The surface covered by this nanobody was a helical face of the exodeoxyribonuclease 7 small subunit from Actinomycetes, a largely hydrophobic patch bordered by charged and polar side chains. All structures and binding outcomes here came from computation, and none was measured.

Target sequence: MADEKPSYEQARAELAEIVAKLESGGVPLAESMQLWKRGEELAARCQEELDGARQLIDEARQQSQTGGEPPADLGQPSAEPLA

Starting nanobody: QVQLVESGGGSVQAGGSLRLSCAASGNTSGIYIMGWFRQAPGKEREGVAALSTILDKTYYADSVKGRFTVSLDNAKNTVYLQMNSLKPEDTALYYCAAGSTFVIKFFANLELYKYWGQGTQVTVSA

Modelled complex:
Amino acid sequence: MADEKPSYEQARAELAEIVAKLESGGVPLAESMQLWKRGEELAARCQEELDGARQLIDEARQQSQTGGEPPADLGQPSAEPLA
Amino acid sequence: QVQLVESGGGSVQAGGSLRLSCAASGNTSGIYIMGWFRQAPGKEREGVAALSTILDKTYYADSVKGRFTVSLDNAKNTVYLQMNSLKPEDTALYYCAAGSTFVIKFFANLELYKYWGQGTQVTVSA
């Protein structure tokens, strides 16, 4: 069967609700501890998705740039920018 | 292990603006808050602004609310602090910090931040 992991959007929304509850100050201690635990799980999930997206963007930029070179100067030999 | 490098400090007249940058590098796993602190001579380090790296929410000290804006460029892993309408009392060494809390109401609590930059000086003359 399909994995029931929450999407990034669902995880972010649930985390935001947990944060709002914890910031309100009205939650009993036992419930607060459970919310913190769940919040840590959701935060890690959100970060995994954000890190994955950033890595894909970086890879796309590297593939569209085949290695930059500095402009040549008449007064000095040029150097490879990747060195 | 995260390195934070601040830039953008300098001198400006009252009423002026500066934009600070904080580039984060290394393994940012478990880093959910990034914040700006400042310390004037003879004073304690105080929280200025912070943002959640995962919820895109921001918090500000009352003394800078409406004048300062914190933002994140996720693609560059860089946090900015836009400082407008600067006052002489904003003169301080500004530090970037990173931590693991996802509840950012407590952003000014120094103990929530594991990594710190070296600081960048902001001087506002009357």
């Amino acid at each position: 069967m399909a994995d029931e992991k929450p999407s990034y959007e669902q995880a972010r929304a649930e985390l935001a609700e947990i944060v709002a509850k914890l910031e309100s100050g009205g939650v009993p201690l036992a419930e607060s501890m459970q919310l913190w635990k769940r919040g840590e799980e959701l935060a890690a999930r959100c970060q995994e998705e954000l890190d994955g997206a950033r890595q894909l963007i970086d890879e796309a930029r590297q593939q569209s740039q085949t290695g930059g070179e500095p402009p040549a100067d008449l007064g000095q030999p040029s150097a490879e920018p990747l060195a | 292990q995260v390195q934070l490098v601040e830039s953008g400090g300098g001198s400006v007249q009252a009423g002026g603006s500066l934009r600070l940058s904080c580039a984060a590098s290394g393994n940012t796993s478990g880093i959910y808050i990034m914040g700006w602190f400042r310390q004037a001579p003879g004073k304690e380090r105080e929280g200025v602004a912070a943002l959640s790296t995962i919820l895109d929410k921001t918090y500000y000290a009352d003394s800078v609310k409406g004048r300062f804006t914190v933002s994140l460029d996720n693609a560059k892993n860089t946090v900015y602090l836009q400082m407008n309408s600067l006052k002489p009392e904003d003169t301080a060494l500004y530090y970037c910090a990173a931590g693991s809390t996802f509840v950012i109401k407590f952003f000014a609590n120094l103990e929530l931040y594991k990594y710190w930059g070296q600081g960048t000086q902001v001087t506002v003359s009357a």

Numbering ran sequentially along each chain, without an antibody scheme. Initially the binder's CDR1 lay against target Gln47, CDR2 reached across target Leu15 to Arg12, and CDR3 covered target Leu22, Glu23 and Trp36. Every swap was in the binder, and each step was compared with the baseline, the best design up to then.

In step 1, Thr53Val+Ile54Lys+Tyr59Lys+Val103Leu lowered predicted affinity sharply. No reliable pose emerged, leaving only the old contacts to reason from. Ile54 in CDR2 had rested on target Leu15, Ala43, Cys46, Gln47 and Leu50, a mostly nonpolar site where lysine's charge would plausibly be costly.

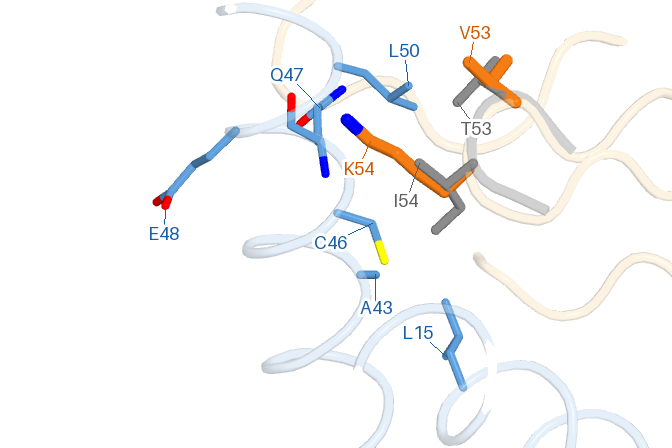
Ile54Lys and Thr53Val overlaid on the earlier pose near target Leu15, Cys46 and Leu50, with old side chains gray, new ones orange and target residues blue. Here and below, any dashes link polar atoms that lie close in one sampled model; the description keeps to bonds found in a majority of the models.

Step 2, Thr28Arg+Tyr32Phe+Leu55Val, left a weaker predicted binder. Its placement was uncertain. Leu55 in CDR2 had touched target Leu15 and made a backbone hydrogen bond to target Arg12. The shorter, β-branched valine may have fitted less well, though the two CDR1 swaps could also have contributed.

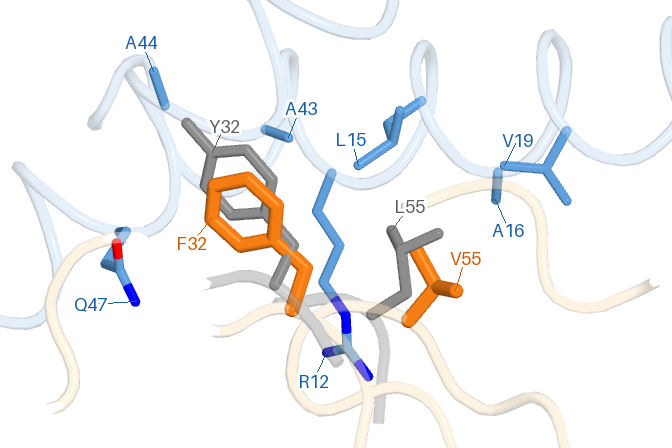
Tyr32Phe and Leu55Val near target Arg12, Leu15, Ala43 and Gln47.

Asp56Glu+Ser100Gly+Phe106Glu+Glu111Gly, in step 3, likely made the binder tighter, and became the baseline. Position 56 only grazed target Arg12 before and after, and the three CDR3 positions made no lasting contact. The gains lay elsewhere: binder Lys57 formed a salt bridge with target Glu23, and the backbones of Ile54 and Ile104 bonded to target Arg12 and Glu23 respectively. Some packing by binder Tyr32 and Ile54 was lost. The loops may have settled differently, but no single swap could be credited.

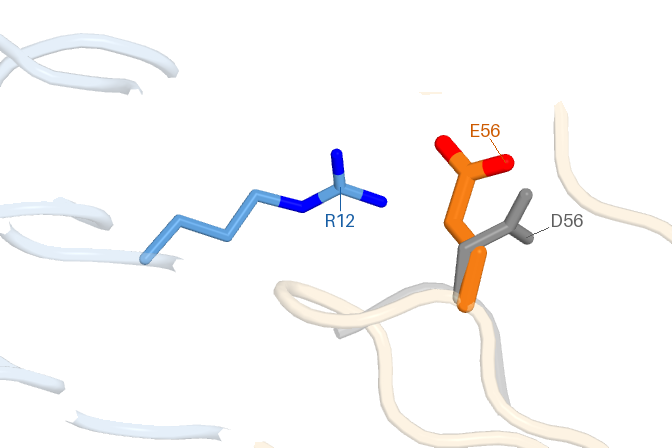
Asp56Glu beside target Arg12.

For step 4, Lys105Ser+Leu110Thr+Lys114Asp, the forecast was much looser binding. The model could not place the variant with confidence. Of these CDR3 residues, only Lys105 had held the target, lying against Glu23 and hydrogen bonding through both its backbone and its side chain. Serine probably lacked the reach to replace it.

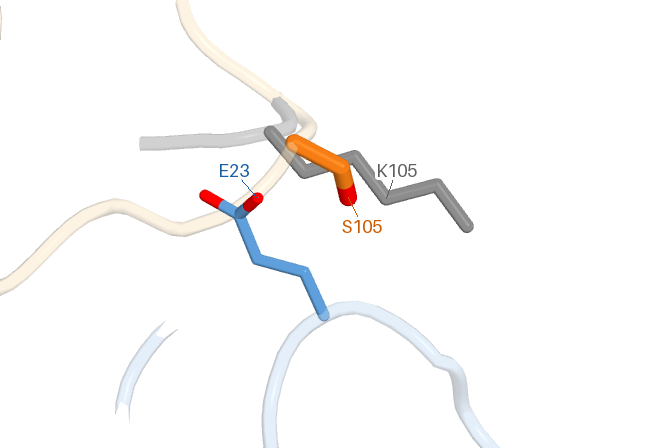
Lys105Ser overlaid on the earlier pose beside target Glu23.

In step 5, computed affinity declined with Thr28Pro+Leu55Val+Glu56Asp. There was no dependable pose. Baseline Leu55 lay against target Arg12, Leu15, Ala16 and Val19, so valine again risked losing packing. Proline also constrained a CDR1 backbone that had bonded to target Gln47.

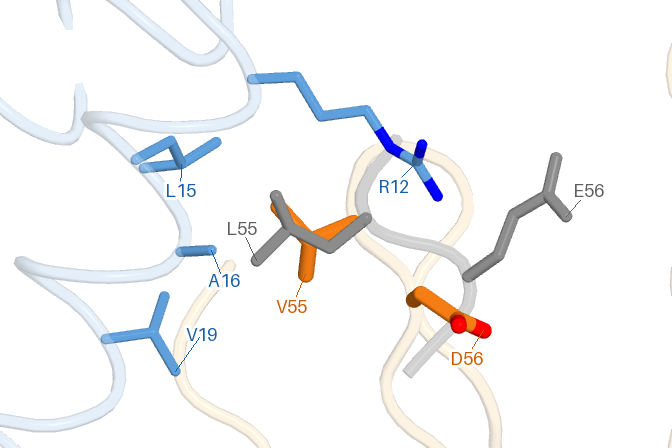
Leu55Val and Glu56Asp near target Arg12, Leu15, Ala16 and Val19.

Step 6, Tyr32Asp+Tyr59Phe+Thr101Lys, gave a far weaker predicted binder. Its pose was unresolved. Aspartate removed the ring that had covered target Ala43 and Gln47, phenylalanine lacked the hydroxyl that had bonded to target Glu23, and lysine put a charge near target Trp36. Any of these could have hurt.

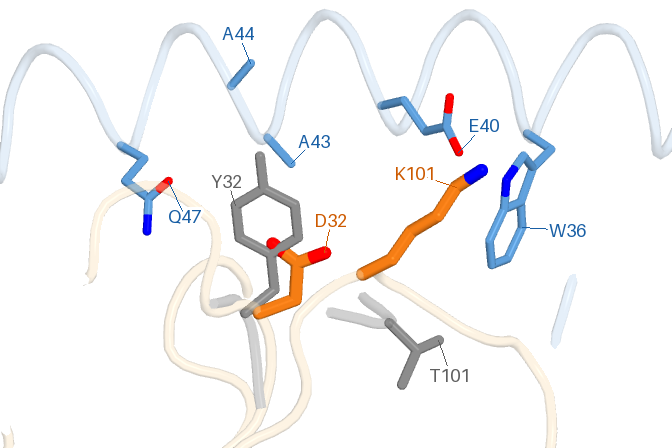
Tyr32Asp and Thr101Lys overlaid on the earlier pose near target Trp36, Ala43 and Gln47.

Leu55Pro+Phe102Tyr+Val103Ile, in step 7, likely loosened binding greatly. No convincing complex was found. In CDR3, Phe102 had sat against target Leu15, Trp36, Gly39 and Glu40, and Val103 against target Leu22, Glu23 and Trp36. Even an added hydroxyl or methyl may have crowded that patch, while proline could have distorted the CDR2 backbone at target Arg12.

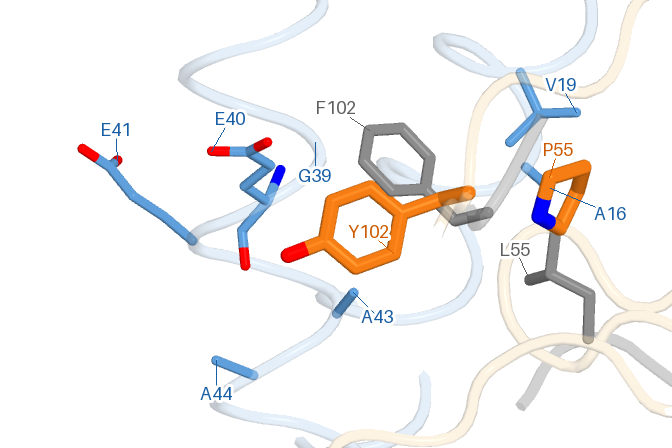
Phe102Tyr and Leu55Pro overlaid on the earlier pose near target Val19, Gly39 and Glu40.

The prediction for step 8, Ile31Asn+Ile54Leu+Phe102Gln+Lys105Asn, was a much looser binder. It lacked a trustworthy pose. Glutamine replaced the central aromatic ring with a polar amide, and asparagine shortened the side chain reaching target Glu23, both plausible losses.

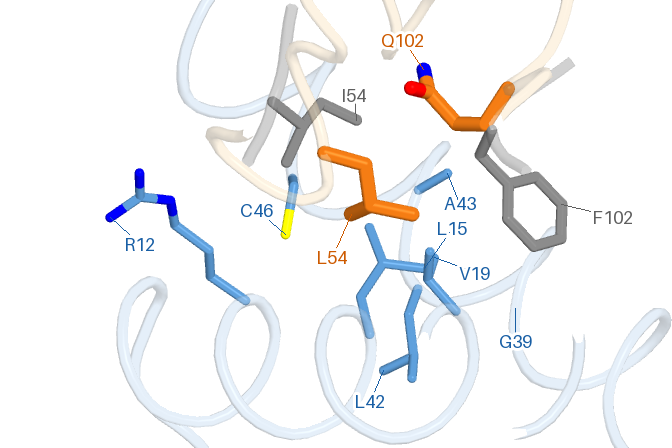
Ile54Leu and Phe102Gln overlaid on the earlier pose near target Leu15, Gly39 and Cys46.

In step 9, modelled affinity fell steeply with Ile31Leu+Ile54Met+Phe102Trp. The binder's position was uncertain. All three residues stayed hydrophobic, suggesting that shape mattered too: Ile54 and Phe102 had both met target Leu15, and a longer chain or larger ring may not have fitted there.

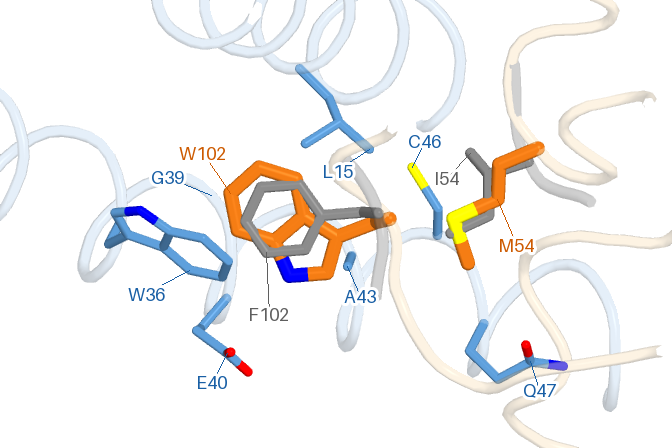
Phe102Trp and Ile54Met near target Leu15, Trp36 and Cys46.

Step 10, Tyr32Phe+Ile54Leu+Val103Asn, left the binder far weaker in the prediction. No firm pose resulted. Asparagine brought a polar group to the site between target Leu22 and Trp36, and leucine moved the branch point of the side chain facing target Cys46. Either might have spoiled the packing.

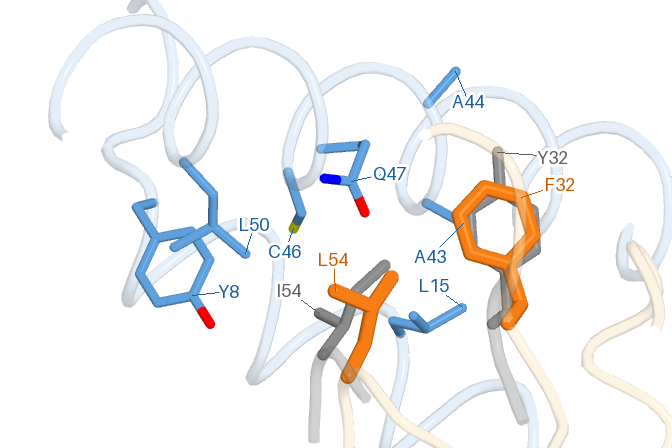
Ile54Leu and Tyr32Phe near target Leu15, Ala43, Cys46 and Gln47.

Tyr32Phe+Tyr59Arg+Leu110Glu, in step 11, likely tightened binding, and was carried forward. Arg59 turned a hydrogen bond with target Glu23 into a salt bridge, suiting that acidic edge. Phe32 kept target Ala43 and Gln47 and added Ala44, while position 110 remained without steady contact. Binder Ile54 traded target Ala43 for Gln47, Phe102 gained target Val19, and Ile104 lost its backbone bond. Tyr32Phe had also appeared in steps 2 and 10, so its companions probably explained those losses.

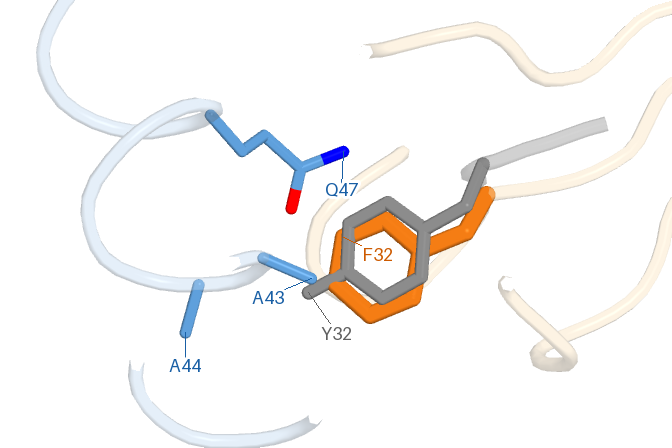
Tyr32Phe against target Ala43, Ala44 and Gln47.

For step 12, Ile31Glu+Leu55Tyr+Lys105Tyr, the expectation was far looser binding. The complex could not be modelled reliably. Tyrosine may have been too bulky where Leu55 had met target Ala16 and Val19, and at 105 it removed a positive charge beside target Glu23.

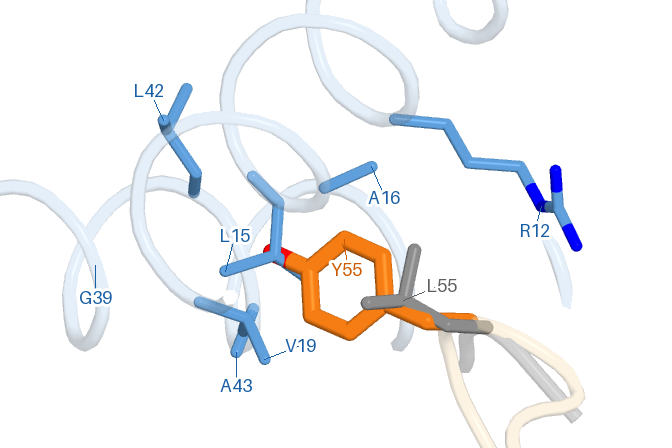
Leu55Tyr overlaid on the earlier pose near target Arg12, Leu15, Ala16 and Val19.

In step 13, predicted affinity improved with Leu51Ile+Thr101Ser+Ile104Thr, which became the baseline. Ile104 had only brushed target Glu23, whereas Thr104 made a backbone hydrogen bond to it, and binder Phe102 gained target Leu22. Position 51 still made no steady contact, and 101 still skimmed target Trp36. Since isoleucine had once made the same bond, a small shift of CDR3 seemed likelier than a need for threonine's hydroxyl.

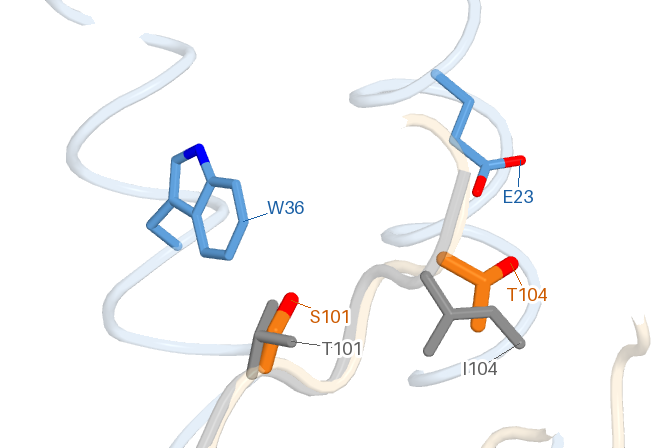
Ile104Thr and Thr101Ser near target Glu23 and Trp36.

Step 14, Phe32Val+Ile54Gln+Val103Arg+Thr104Tyr, produced a much weaker predicted binder. No credible pose remained. Two nonpolar packing residues became polar or charged, and the ring over target Ala43 and Ala44 disappeared. Arg103 might have attracted target Glu23, but probably suited the neighboring Leu22 and Trp36 poorly.

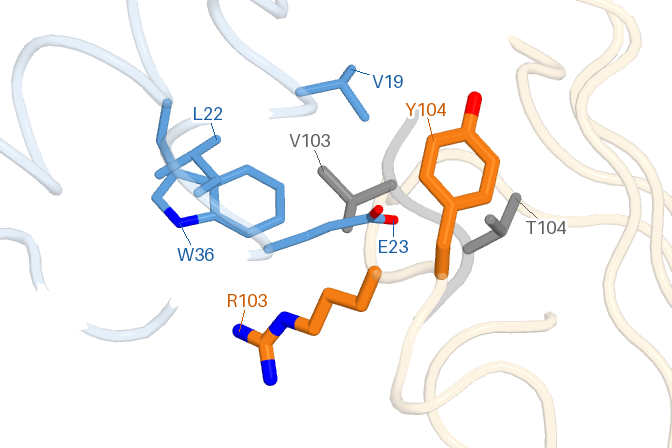
Val103Arg and Thr104Tyr overlaid on the earlier pose near target Leu22, Glu23 and Trp36.

Ile31Thr+Ile54Val+Thr104Gly+Lys105Ile, in step 15, likely made the binder far looser. Here the new contacts could be read. Thr31 kept the backbone bond to target Gln47, while Val54 held target Leu15 and Cys46 but lost Gln47. Gly104 and Ile105 gave up all their hydrogen bonds to target Glu23, and binder Val103 no longer rested on it. New packing by Ile105 on target Leu22 and Phe102 on target Ile18 apparently did not compensate.

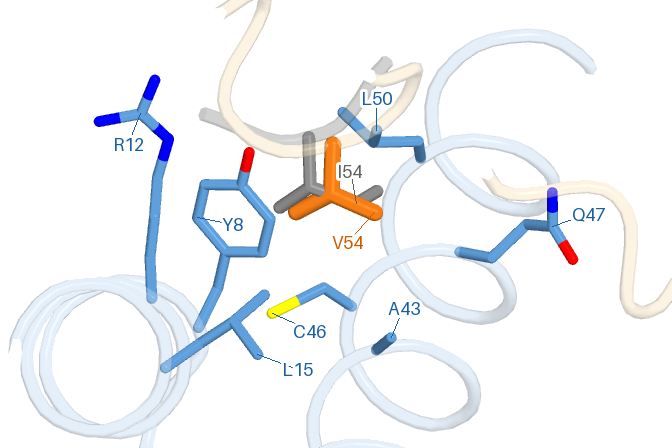
Ile54Val near target Leu15, Cys46 and Gln47.

The computed verdict on step 16, Gly30Glu+Glu56Asp+Ser101Asp, was much looser binding. The pose was unreliable. Gly30 had bonded to target Gln47 through its backbone, whose conformation may not have tolerated a side chain, and Asp101 placed a charge near target Trp36.

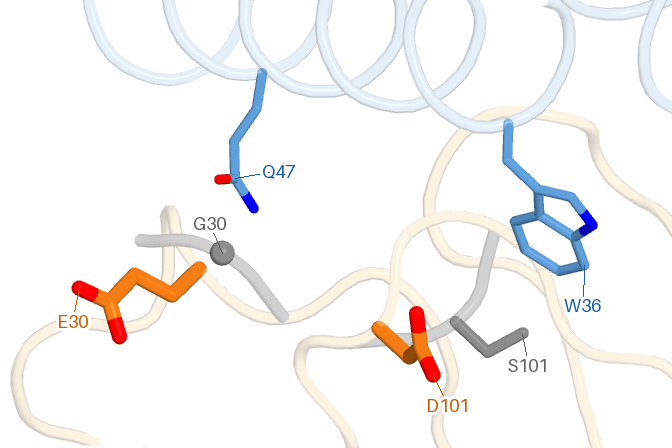
Ser101Asp and Gly30Glu overlaid on the earlier pose near target Trp36 and Gln47.

In step 17, modelled affinity dropped heavily with Leu55Tyr+Arg59Tyr+Ser101Val. No clear placement emerged. Reverting 59 removed the charge behind a salt bridge to target Glu23, but earlier baselines had tolerated that tyrosine, so suspicion fell more on the bulky Tyr55, shared with step 12.

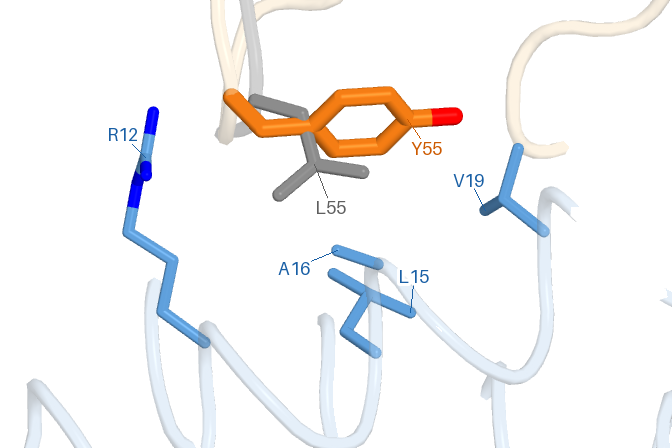
Leu55Tyr overlaid on the earlier pose beside target Leu15, Ala16 and Val19.

Step 18, Thr28Arg+Phe32Met+Ser101Leu+Lys105Gln, left a far weaker predicted binder. Its docking was uncertain. Methionine gave up the flat ring against target Ala43, Ala44 and Gln47, leucine added bulk near target Trp36, and glutamine removed the charge beside target Glu23. Their effects could not be separated.

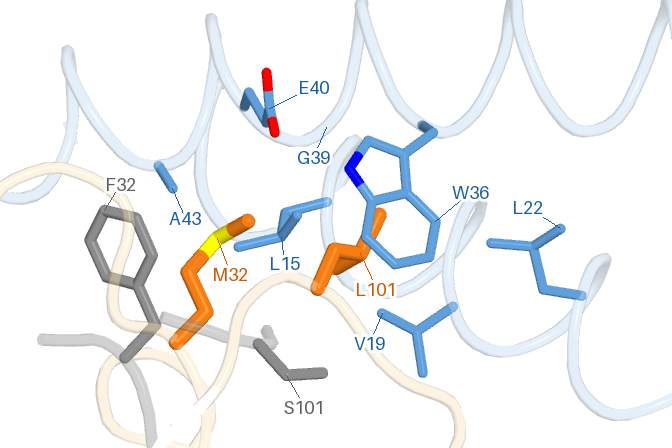
Phe32Met and Ser101Leu near target Trp36, Glu40 and Ala43.

The best design overall came from step 13 and carried the swaps of steps 3, 11 and 13. It was predicted to bind far better than the start, with moderate confidence in its interface.

Final nanobody: QVQLVESGGGSVQAGGSLRLSCAASGNTSGIFIMGWFRQAPGKEREGVAAISTILEKTRYADSVKGRFTVSLDNAKNTVYLQMNSLKPEDTALYYCAAGGSFVTKEFANEGLYKYWGQGTQVTVSA

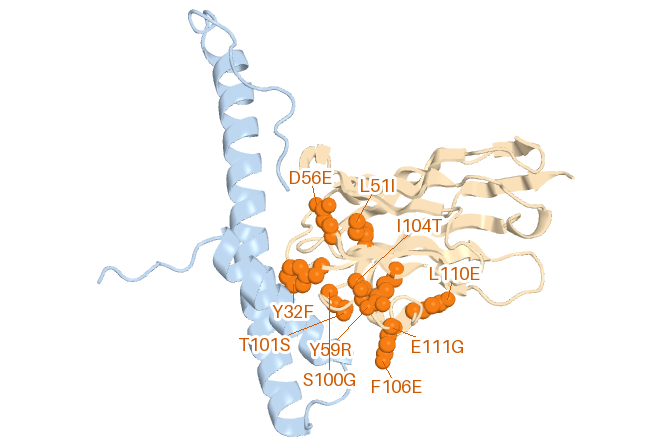
The final complex, with the target pale blue, the binder pale orange and side chains that differ from the start as orange spheres.

The predictions favored a closely fitted hydrophobic center of binder Ile54, Leu55, Phe102 and Val103 over target Leu15, Val19, Leu22, Trp36 and Cys46, with an aromatic ring at 32 over target Ala43 and Ala44. At target Glu23 they favored long, basic side chains, with salt bridges from binder Lys57 and Arg59 and hydrogen bonds from Lys105 and the Thr104 backbone. The binder's backbone held the edges, with positions 28, 30 and 31 bonding to target Gln47 and 55 to target Arg12, while framework Asn74 and Asn77 bonded to target Arg54.

They disfavored polar, charged or reshaped side chains in that center, replacement of Lys105, and bulk or charge at 101, where serine or threonine served. Because swaps always came in groups, these preferences remained inferences. Every predicted gain left the four central residues and Lys105 intact and changed the positions around them.